The target is 2-amino-4-hydroxy-6-hydroxymethyldihydropteridine diphosphokinase from Moraxellaceae.

Target sequence: MSAIVTVFALAISSNQNREHWTRYAVQQLETLGKCQFSKTYQIPCRQGKGADYYNLAVLLQTHLSFEQLDAFLKQLEKQAGRIRPSHHIPLDMDIVAHGESLNLLQPVASRLPLPFDAVKPLSELWPECPSADVTMPYQIINQ

Starting minibinder sequence: NNKELTEIEISQLEFIIILIAGAIEDLEKVKKSGGKDKESYKLAEILAAVAVYRFENLVEKVKSR

This is the structural model for those sequences.
Amino acid sequence: MSAIVTVFALAISSNQNREHWTRYAVQQLETLGKCQFSKTYQIPCRQGKGADYYNLAVLLQTHLSFEQLDAFLKQLEKQAGRIRPSHHIPLDMDIVAHGESLNLLQPVASRLPLPFDAVKPLSELWPECPSADVTMPYQIINQ
Amino acid sequence: NNKELTEIEISQLEFIIILIAGAIEDLEKVKKSGGKDKESYKLAEILAAVAVYRFENLVEKVKSR
Repeated sequence: MSAIVTVFALAISSNQNREHWTRYAVQQLETLGKCQFSKTYQIPCRQGKGADYYNLAVLLQTHLSFEQLDAFLKQLEKQAGRIRPSHHIPLDMDIVAHGESLNLLQPVASRLPLPFDAVKPLSELWPECPSADVTMPYQIINQ
Repeated sequence: NNKELTEIEISQLEFIIILIAGAIEDLEKVKKSGGKDKESYKLAEILAAVAVYRFENLVEKVKSR
């Protein structure tokens, strides 16, 4: 555990049992530190092959390191039964940025460019979130 | 402190168990490799540390309510 608090920006998506798995992910993240959540958005699969996704973003303040948080997220995905490759994603959780504070968030280079389904919810929480090149239709989900 | 765990707290405990099981799985790989699987060792250390962090948070939450 780090003695310092790090701010993480997370993208969460699901297109299989999506209400259950997004709710479960929210509950588990709330145990790691202080969370702020975006609205949940329903967005079509970018490739057109799967069901529409629920997408939301999180700002998480925690003492976990990047590696510790990443391992935690991967175990959540594994518990949800994620099988790769697949057009049926029960849970996908990515660290997309981190820093000492919200105004010092730095994007994770391997996640750039961010897709619209991540950018839309992230933009509610992160004013300097990079733009998406392509927009998509969406619905706001009350859950 | 003799409080019963809530349904949410039981769900949190269940995931702590999953983290520990993951750490055990990776430690078994290290043992099978004769201690040579450094990647599994690192992951086991990470998962164990997160499990302890989560459990300490749960203990503190139960005590403070």

All structures and outcomes described here are computed predictions, and none has been confirmed by experiment.

## Trial 1

After Phe15Tyr+Leu43Ile in the binder, the predicted affinity for the target is lower. Phe15, in binder helix 1, originally lies against target Gln28, Phe72, Gln75, Leu76 and Gln79, while Leu43 in helix 2 makes no consistent contact. The variant cannot be placed reliably. A hydroxyl may be hard to accommodate beside target Phe72 and Leu76, although the mutations are not tested separately. The starting design remains the running best.

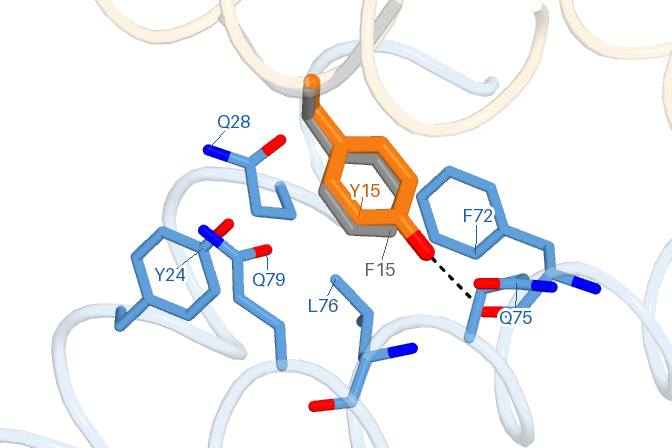
Phe15Tyr near target Gln28, Phe72, Gln75, Leu76 and Gln79, with the old side chain in gray, the new one in orange and target residues in blue. Throughout, dashed lines are the polar contacts of just the one model drawn; some don't hold up in repeat predictions, and the text doesn't count them.

## Trial 2

The binder with Lys42Met+Leu47Lys is a weaker predicted hit than the running best. In helix 2, Lys42 forms a salt bridge with target Glu67, and Leu47 rests against target Ala71 and Gln75. The mutations remove the charge from the first site and add one to the second. Either could explain why no dependable binding mode emerges.

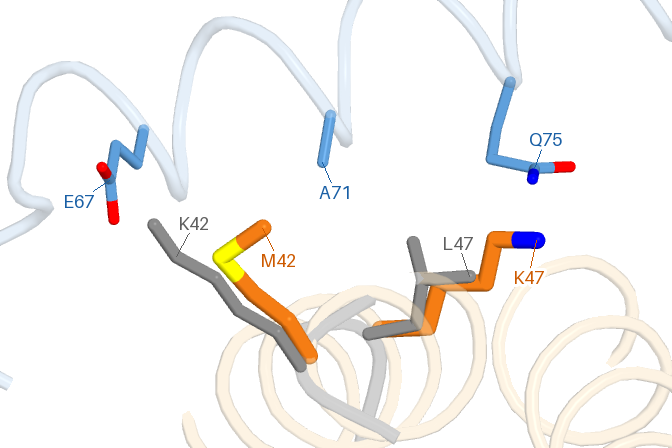
Leu47Lys and Lys42Met, laid onto the earlier pose, with target Glu67, Ala71 and Gln75.

## Trial 3

When Phe15Asn+Val50Tyr is introduced into the running best, predicted binding declines. Binder Phe15 and Val50 both contact target Phe72, from different helices, and Val50 also meets target Gln68. The variant's placement is uncertain. Asparagine offers little nonpolar surface and tyrosine needs far more room than valine, so both may disturb the packing around target Phe72.

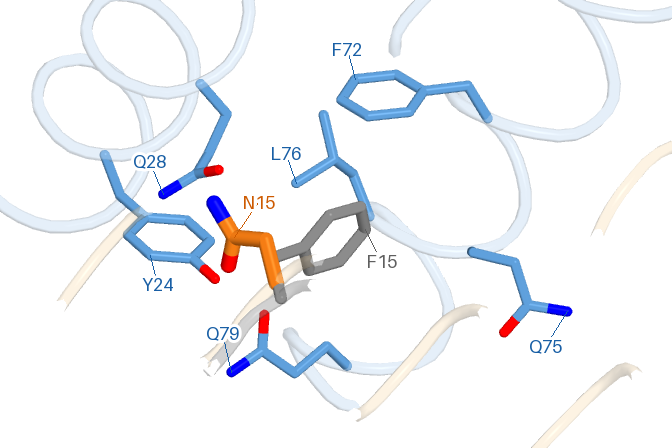
Phe15Asn, laid onto the earlier pose, with target Gln28, Phe72, Gln75, Leu76 and Gln79.

## Trial 4

After Gln12Ser+Ala49Gly, the predicted affinity is about the same. Gln12 in helix 1 leans on target Thr31, whereas the shorter serine only grazes target Gln28 and Thr31. Position 49 in helix 2 is marginal to the interface as either residue. Neither original side chain appears to contribute much, and the starting design is retained.

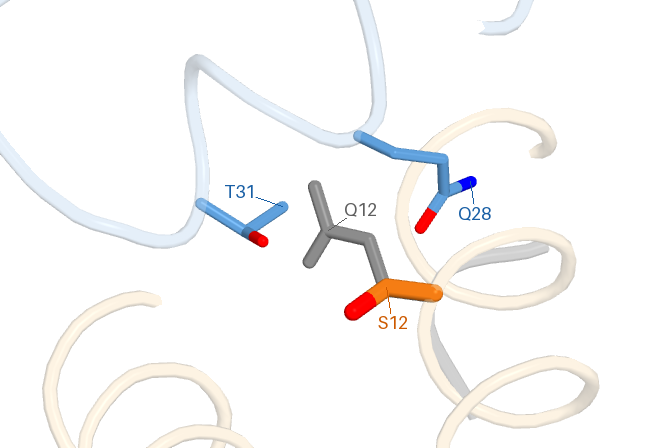
Gln12Ser with target Gln28 and Thr31.

## Trial 5

The binder with Gln12Trp+Gly22Ala is a much stronger predicted hit than the running best. Trp12 keeps the contact with target Thr31, extends it to Gln28 and hydrogen bonds to the target backbone at Gln27. Its broad ring and NH donor seem well suited to this exposed helical surface. Ala22 only brushes target Gln75, but may stabilize binder helix 1 relative to glycine. The contacts point to tryptophan without isolating it, and both mutations are carried forward.

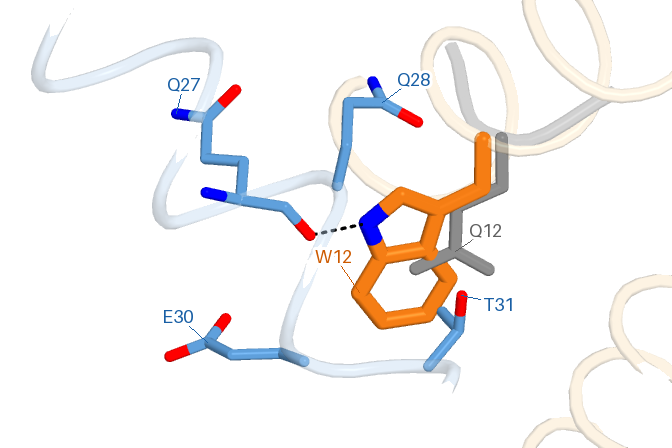
Gln12Trp with target Gln27, Gln28, Glu30 and Thr31.

## Trial 6

When Phe15Asp+Leu43Gln is introduced, predicted binding declines. Asp15 hydrogen bonds to target Gln28 but gives up the extensive packing of the phenyl ring. The hydrogen bonds from binder Ser11 to target Gln28 and from Trp12 to target Gln27 also disappear. Position 43 merely skims target Ala71 before and after, so a small, charged residue at 15 is the likelier cause.

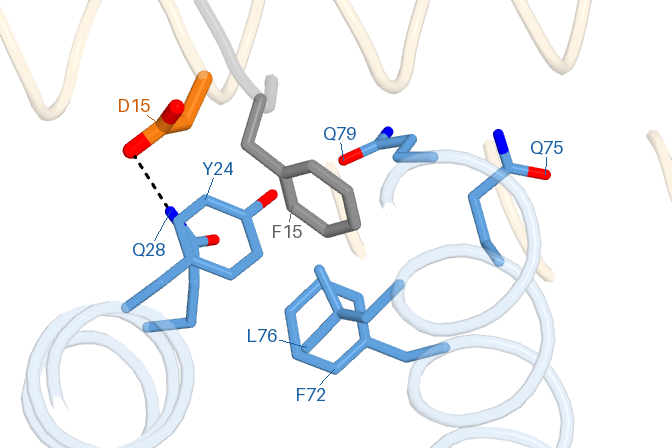
Phe15Asp with target Gln28, Phe72, Gln75, Leu76 and Gln79.

## Trial 7

After Tyr53Phe+Phe55Leu, the predicted affinity is much higher. Tyr53 in helix 2 sits among target Met1, Leu32, His63 and Leu64, hydrogen bonding to target Thr62 and the Leu32 backbone. Phe53 loses those bonds and the His63 contact but keeps its nonpolar neighbors. This largely hydrophobic site may prefer a ring with no hydroxyl to desolvate. Position 55 has no persistent target contact as either residue, though an indirect effect remains possible. Both mutations join the running best.

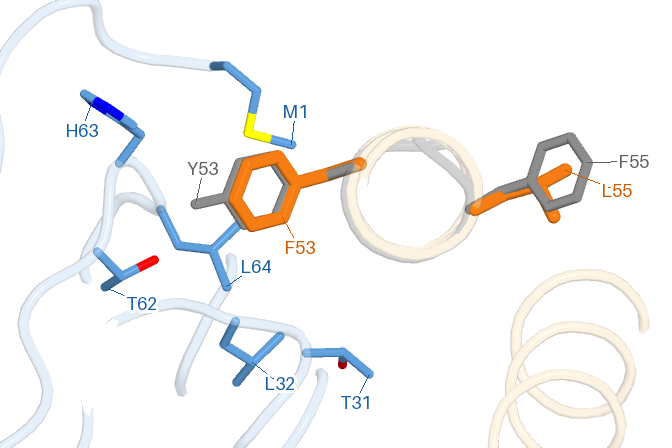
Tyr53Phe and Phe55Leu with target Met1, Leu32, Thr62, His63 and Leu64.

## Trial 8

The binder with Leu19Gln+Arg54Pro is a much weaker predicted hit than the running best. Leu19 in helix 1 contacts target Phe72 and Gln75, and glutamine keeps only Phe72. Arg54 in helix 2 hydrogen bonds to target Gln28 and Thr31 and lies along Thr31, Leu32 and Phe72, whereas proline retains only the packing against Thr31. Binder Leu47 also loses target Ala71. Added polarity at 19 and a helix-straining proline at 54 are both plausible causes, which this trial cannot separate.

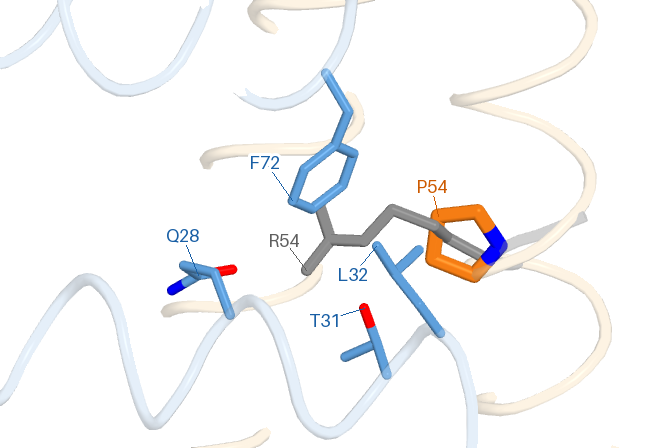
Arg54Pro with target Gln28, Thr31, Leu32 and Phe72.

## Trial 9

When Phe15Tyr+Leu19Tyr is introduced, predicted binding declines sharply. Tyr15 leaves the patch around target Phe72 and Leu76 for Gln27 and Gln28, hydrogen bonding to Gln27. Tyr19 keeps the leucine's contacts and adds hydrogen bonds to the target backbone at Phe72 and Leu76. Meanwhile, binder Ser11 and Trp12 lose their hydrogen bonds, and Trp12 its packing against target Gln28. The new polar contacts apparently fail to make up for the displaced ones.

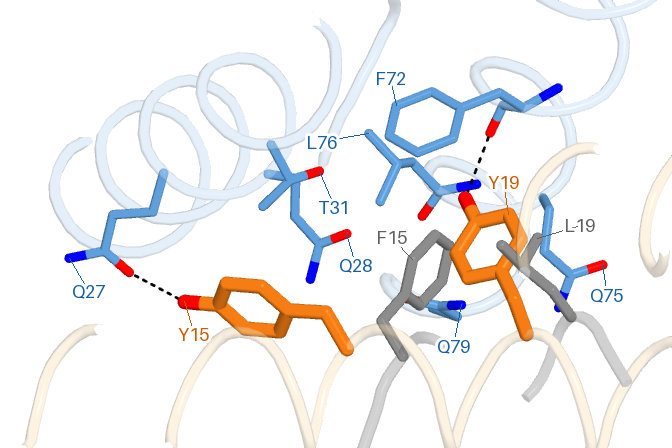
Phe15Tyr and Leu19Tyr with target Gln27, Gln28, Phe72, Gln75 and Leu76.

## Trial 10

After Ala22Leu+Leu47Ser, the predicted affinity is much lower. Binder Ala22 lies at the margin of target Gln75, and Leu47 covers target Ala71. No reliable complex is obtained. Leucine may crowd position 22, while serine removes nonpolar bulk at 47. Together with trial 2, this suggests that Leu47 matters, though neither trial changes it alone.

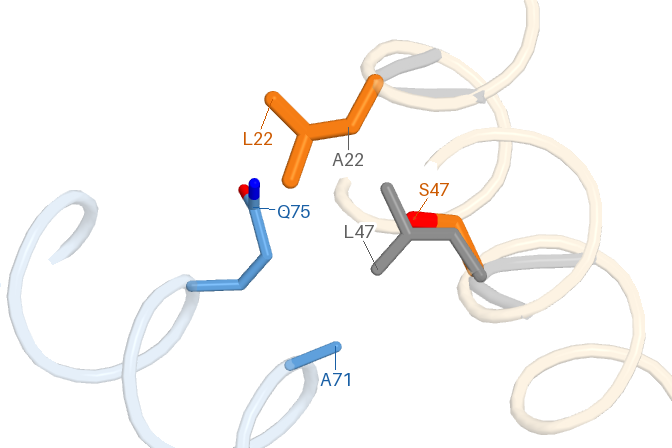
Ala22Leu and Leu47Ser, laid onto the earlier pose, with target Ala71 and Gln75.

## Trial 11

The binder with Phe15Leu+Asn57Glu is a much weaker predicted hit than the running best. Leu15 still reaches target Phe72 and Leu76, but not the surrounding glutamines. In helix 2, Asn57 hydrogen bonds to the target backbone at Thr31, a bond that glutamate, lacking a side-chain donor, does not keep. Binder Arg54 gains a bond to that backbone, but Trp12 loses target Gln27 and Gln28, and Phe53 loses target Leu32. Both mutations may contribute to the loosening.

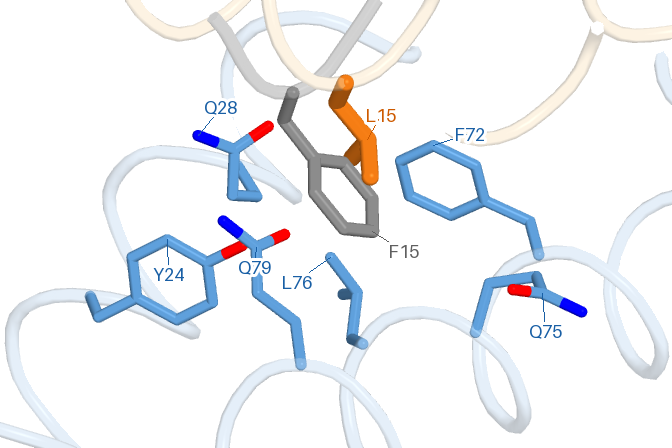
Phe15Leu with target Gln28, Phe72, Gln75, Leu76 and Gln79.

## Trial 12

When Ile18Val+Val50Ala is introduced, predicted binding falls steeply. Ile18 in helix 1 meets target Gln79, and Val50 in helix 2 fits against target Gln68 and Phe72. Both replacements are nonpolar but smaller, and the variant has no well-defined position on the target. Close filling of space probably matters at one or both sites.

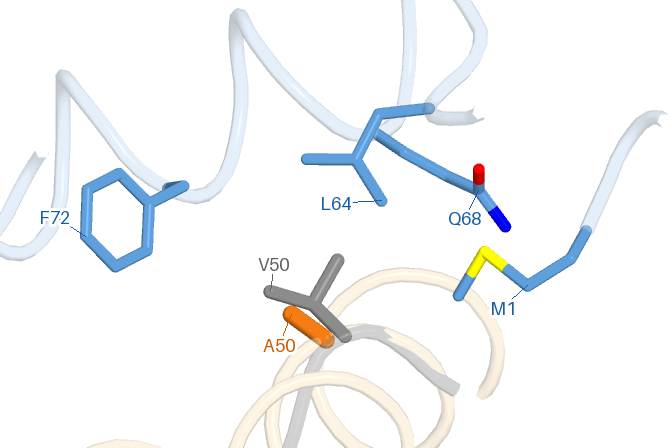
Val50Ala, laid onto the earlier pose, with target Met1, Leu64, Gln68 and Phe72.

## Trial 13

After Phe15Val+Leu19Trp, the predicted affinity is much lower. Binder Phe15 and Leu19 lie a helical turn apart and share target Phe72 and Gln75. The mutations shift bulk from one to the other, and the complex can no longer be modelled with confidence. Hydrophobicity alone seems insufficient here without the matching shape.

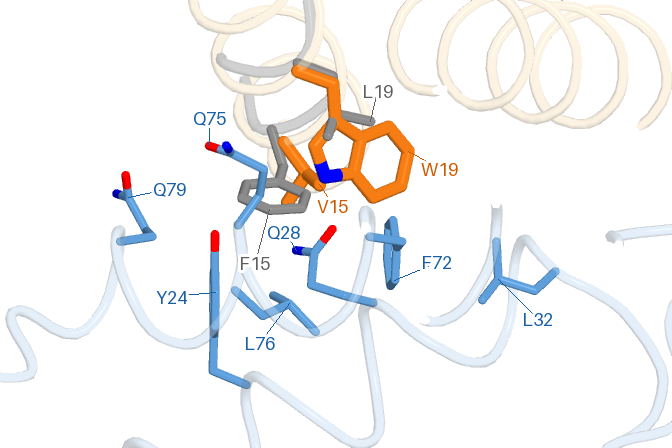
Phe15Val and Leu19Trp, laid onto the earlier pose, with target Gln28, Phe72, Gln75, Leu76 and Gln79.

## Trial 14

The binder with Leu43Lys+Arg54Pro is a predicted hit comparable to the running best, which is retained. Lys43 gives up a faint contact with target Ala71. As in trial 8, Pro54 keeps only target Thr31, and binder Leu47 loses target Ala71. The arginine's hydrogen bonds therefore appear dispensable. The comparison also implicates Leu19Gln in the earlier decline, unless Lys43 compensates in a way the contacts do not reveal.

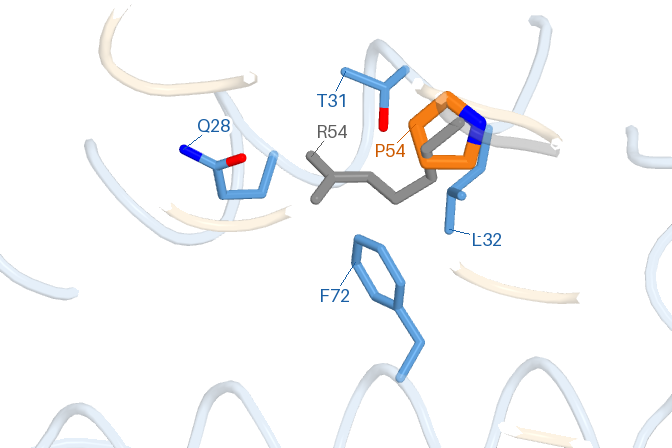
Arg54Pro with target Gln28, Thr31, Leu32 and Phe72.

## Trial 15

When Ala22Leu+Ile46Leu is introduced, predicted binding declines. Leu22 makes fuller contact with target Gln75, and Leu46 in helix 2 adds target Ala71 to the isoleucine's contacts with Glu67 and Gln68. Binder Trp12 also gains packing against target Gln27, but the salt bridge from Lys42 to target Glu67 is lost. That loss or crowding at 22 may outweigh the added packing, though the contacts give no clear explanation.

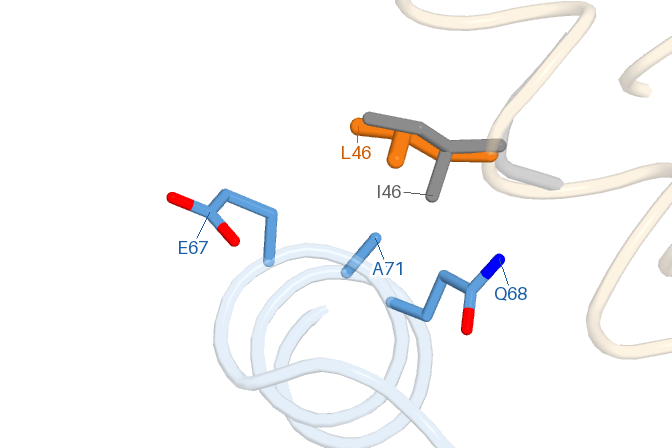
Ile46Leu with target Glu67, Gln68 and Ala71.

## Trial 16

After Ile46Leu+Arg54Met, the predicted affinity is higher. Leu46 preserves the contacts with target Glu67 and Gln68. Met54 forgoes the arginine's hydrogen bonds but still lies against target Thr31, Leu32 and Phe72, while binder Leu19 loses target Phe72. Methionine may cover this mostly nonpolar patch without the cost of burying a charge, and leucine generally favors a helix more than isoleucine does. Neither is isolated, but the result makes Ala22Leu the likelier liability in trial 15. Both mutations are carried forward.

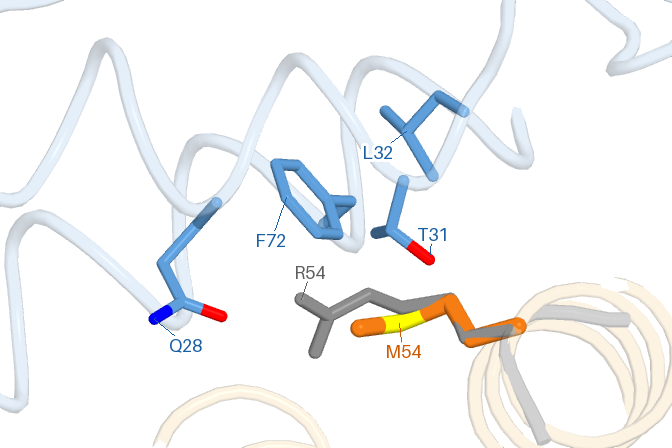
Arg54Met with target Gln28, Thr31, Leu32 and Phe72.

## Trial 17

The binder with Ala22Pro+Leu46Glu is a weaker predicted hit than the running best. Glu46 makes only glancing contact with target Glu67, Gln68 and Ala71, and brings a negative charge near Glu67. Pro22 stays at the edge of target Gln75 but may distort helix 1. Either effect could outweigh the new contacts from binder Ile8 and Ser11 to target Gln27.

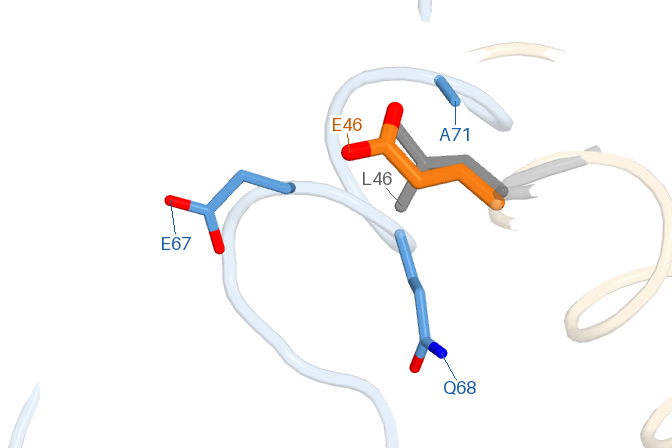
Leu46Glu with target Glu67, Gln68 and Ala71.

## Trial 18

When Ala22Gly+Met54Ser is introduced, predicted binding holds roughly steady. Position 22 remains peripheral, and Ser54 only skims target Thr31, Leu32 and Phe72. Binder Val50 loses target Gln68, while Leu19 regains target Phe72 and Ile8 and Ser11 engage target Gln27. These shifts may offset one another, and they suggest that neither Ala22 nor Met54 is essential. The running best is unchanged.

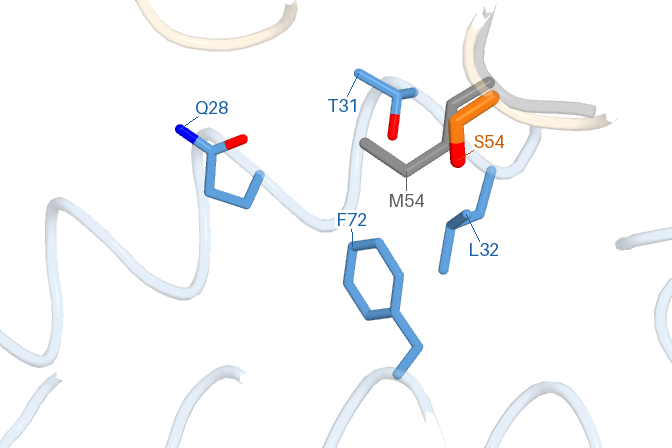
Met54Ser with target Gln28, Thr31, Leu32 and Phe72.

## Design and target preferences

The best design overall comes from trial 16 and carries Gln12Trp+Gly22Ala+Ile46Leu+Tyr53Phe+Arg54Met+Phe55Leu. Its interface is modelled with confidence, and its predicted binding is far better than that of the starting design.

Final sequence: NNKELTEIEISWLEFIIILIAAAIEDLEKVKKSGGKDKESYKLAELLAAVAVFMLENLVEKVKSR

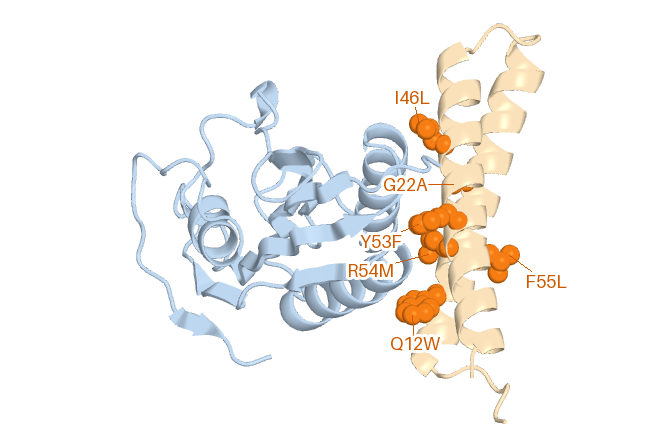
The final complex, with the target in pale blue, the binder in pale orange and side chains that differ from the start as orange spheres.

The predictions favor closely fitted nonpolar side chains over target Phe72, Leu76, Leu32 and Leu64, though each preference is inferred from paired mutations. In binder helix 1, they favor phenylalanine at 15, since every variant replacing it fares worse, supported by Ile18 and Leu19 against target Gln79 and Gln75. Tryptophan suits position 12, beside target Gln27, Gln28 and Thr31.

In binder helix 2, they favor phenylalanine at 53 among target Met1, Leu32 and Leu64, valine at 50 against target Phe72, and leucines at 46 and 47 along target Glu67, Gln68 and Ala71. Methionine serves well at 54, but that position tolerates varied side chains. The hydrogen bonds that persist come from binder Ser11, Trp12 and Asn57, to target Gln28 and the backbone at Gln27 and Thr31.

The predictions argue against polar or aromatic replacements at 19, polar residues at 47, a change of size at 50, leucine or proline at 22, and glutamate at 46 or 57. They also give little reason to add hydrogen bonds at the expense of well-fitted nonpolar packing.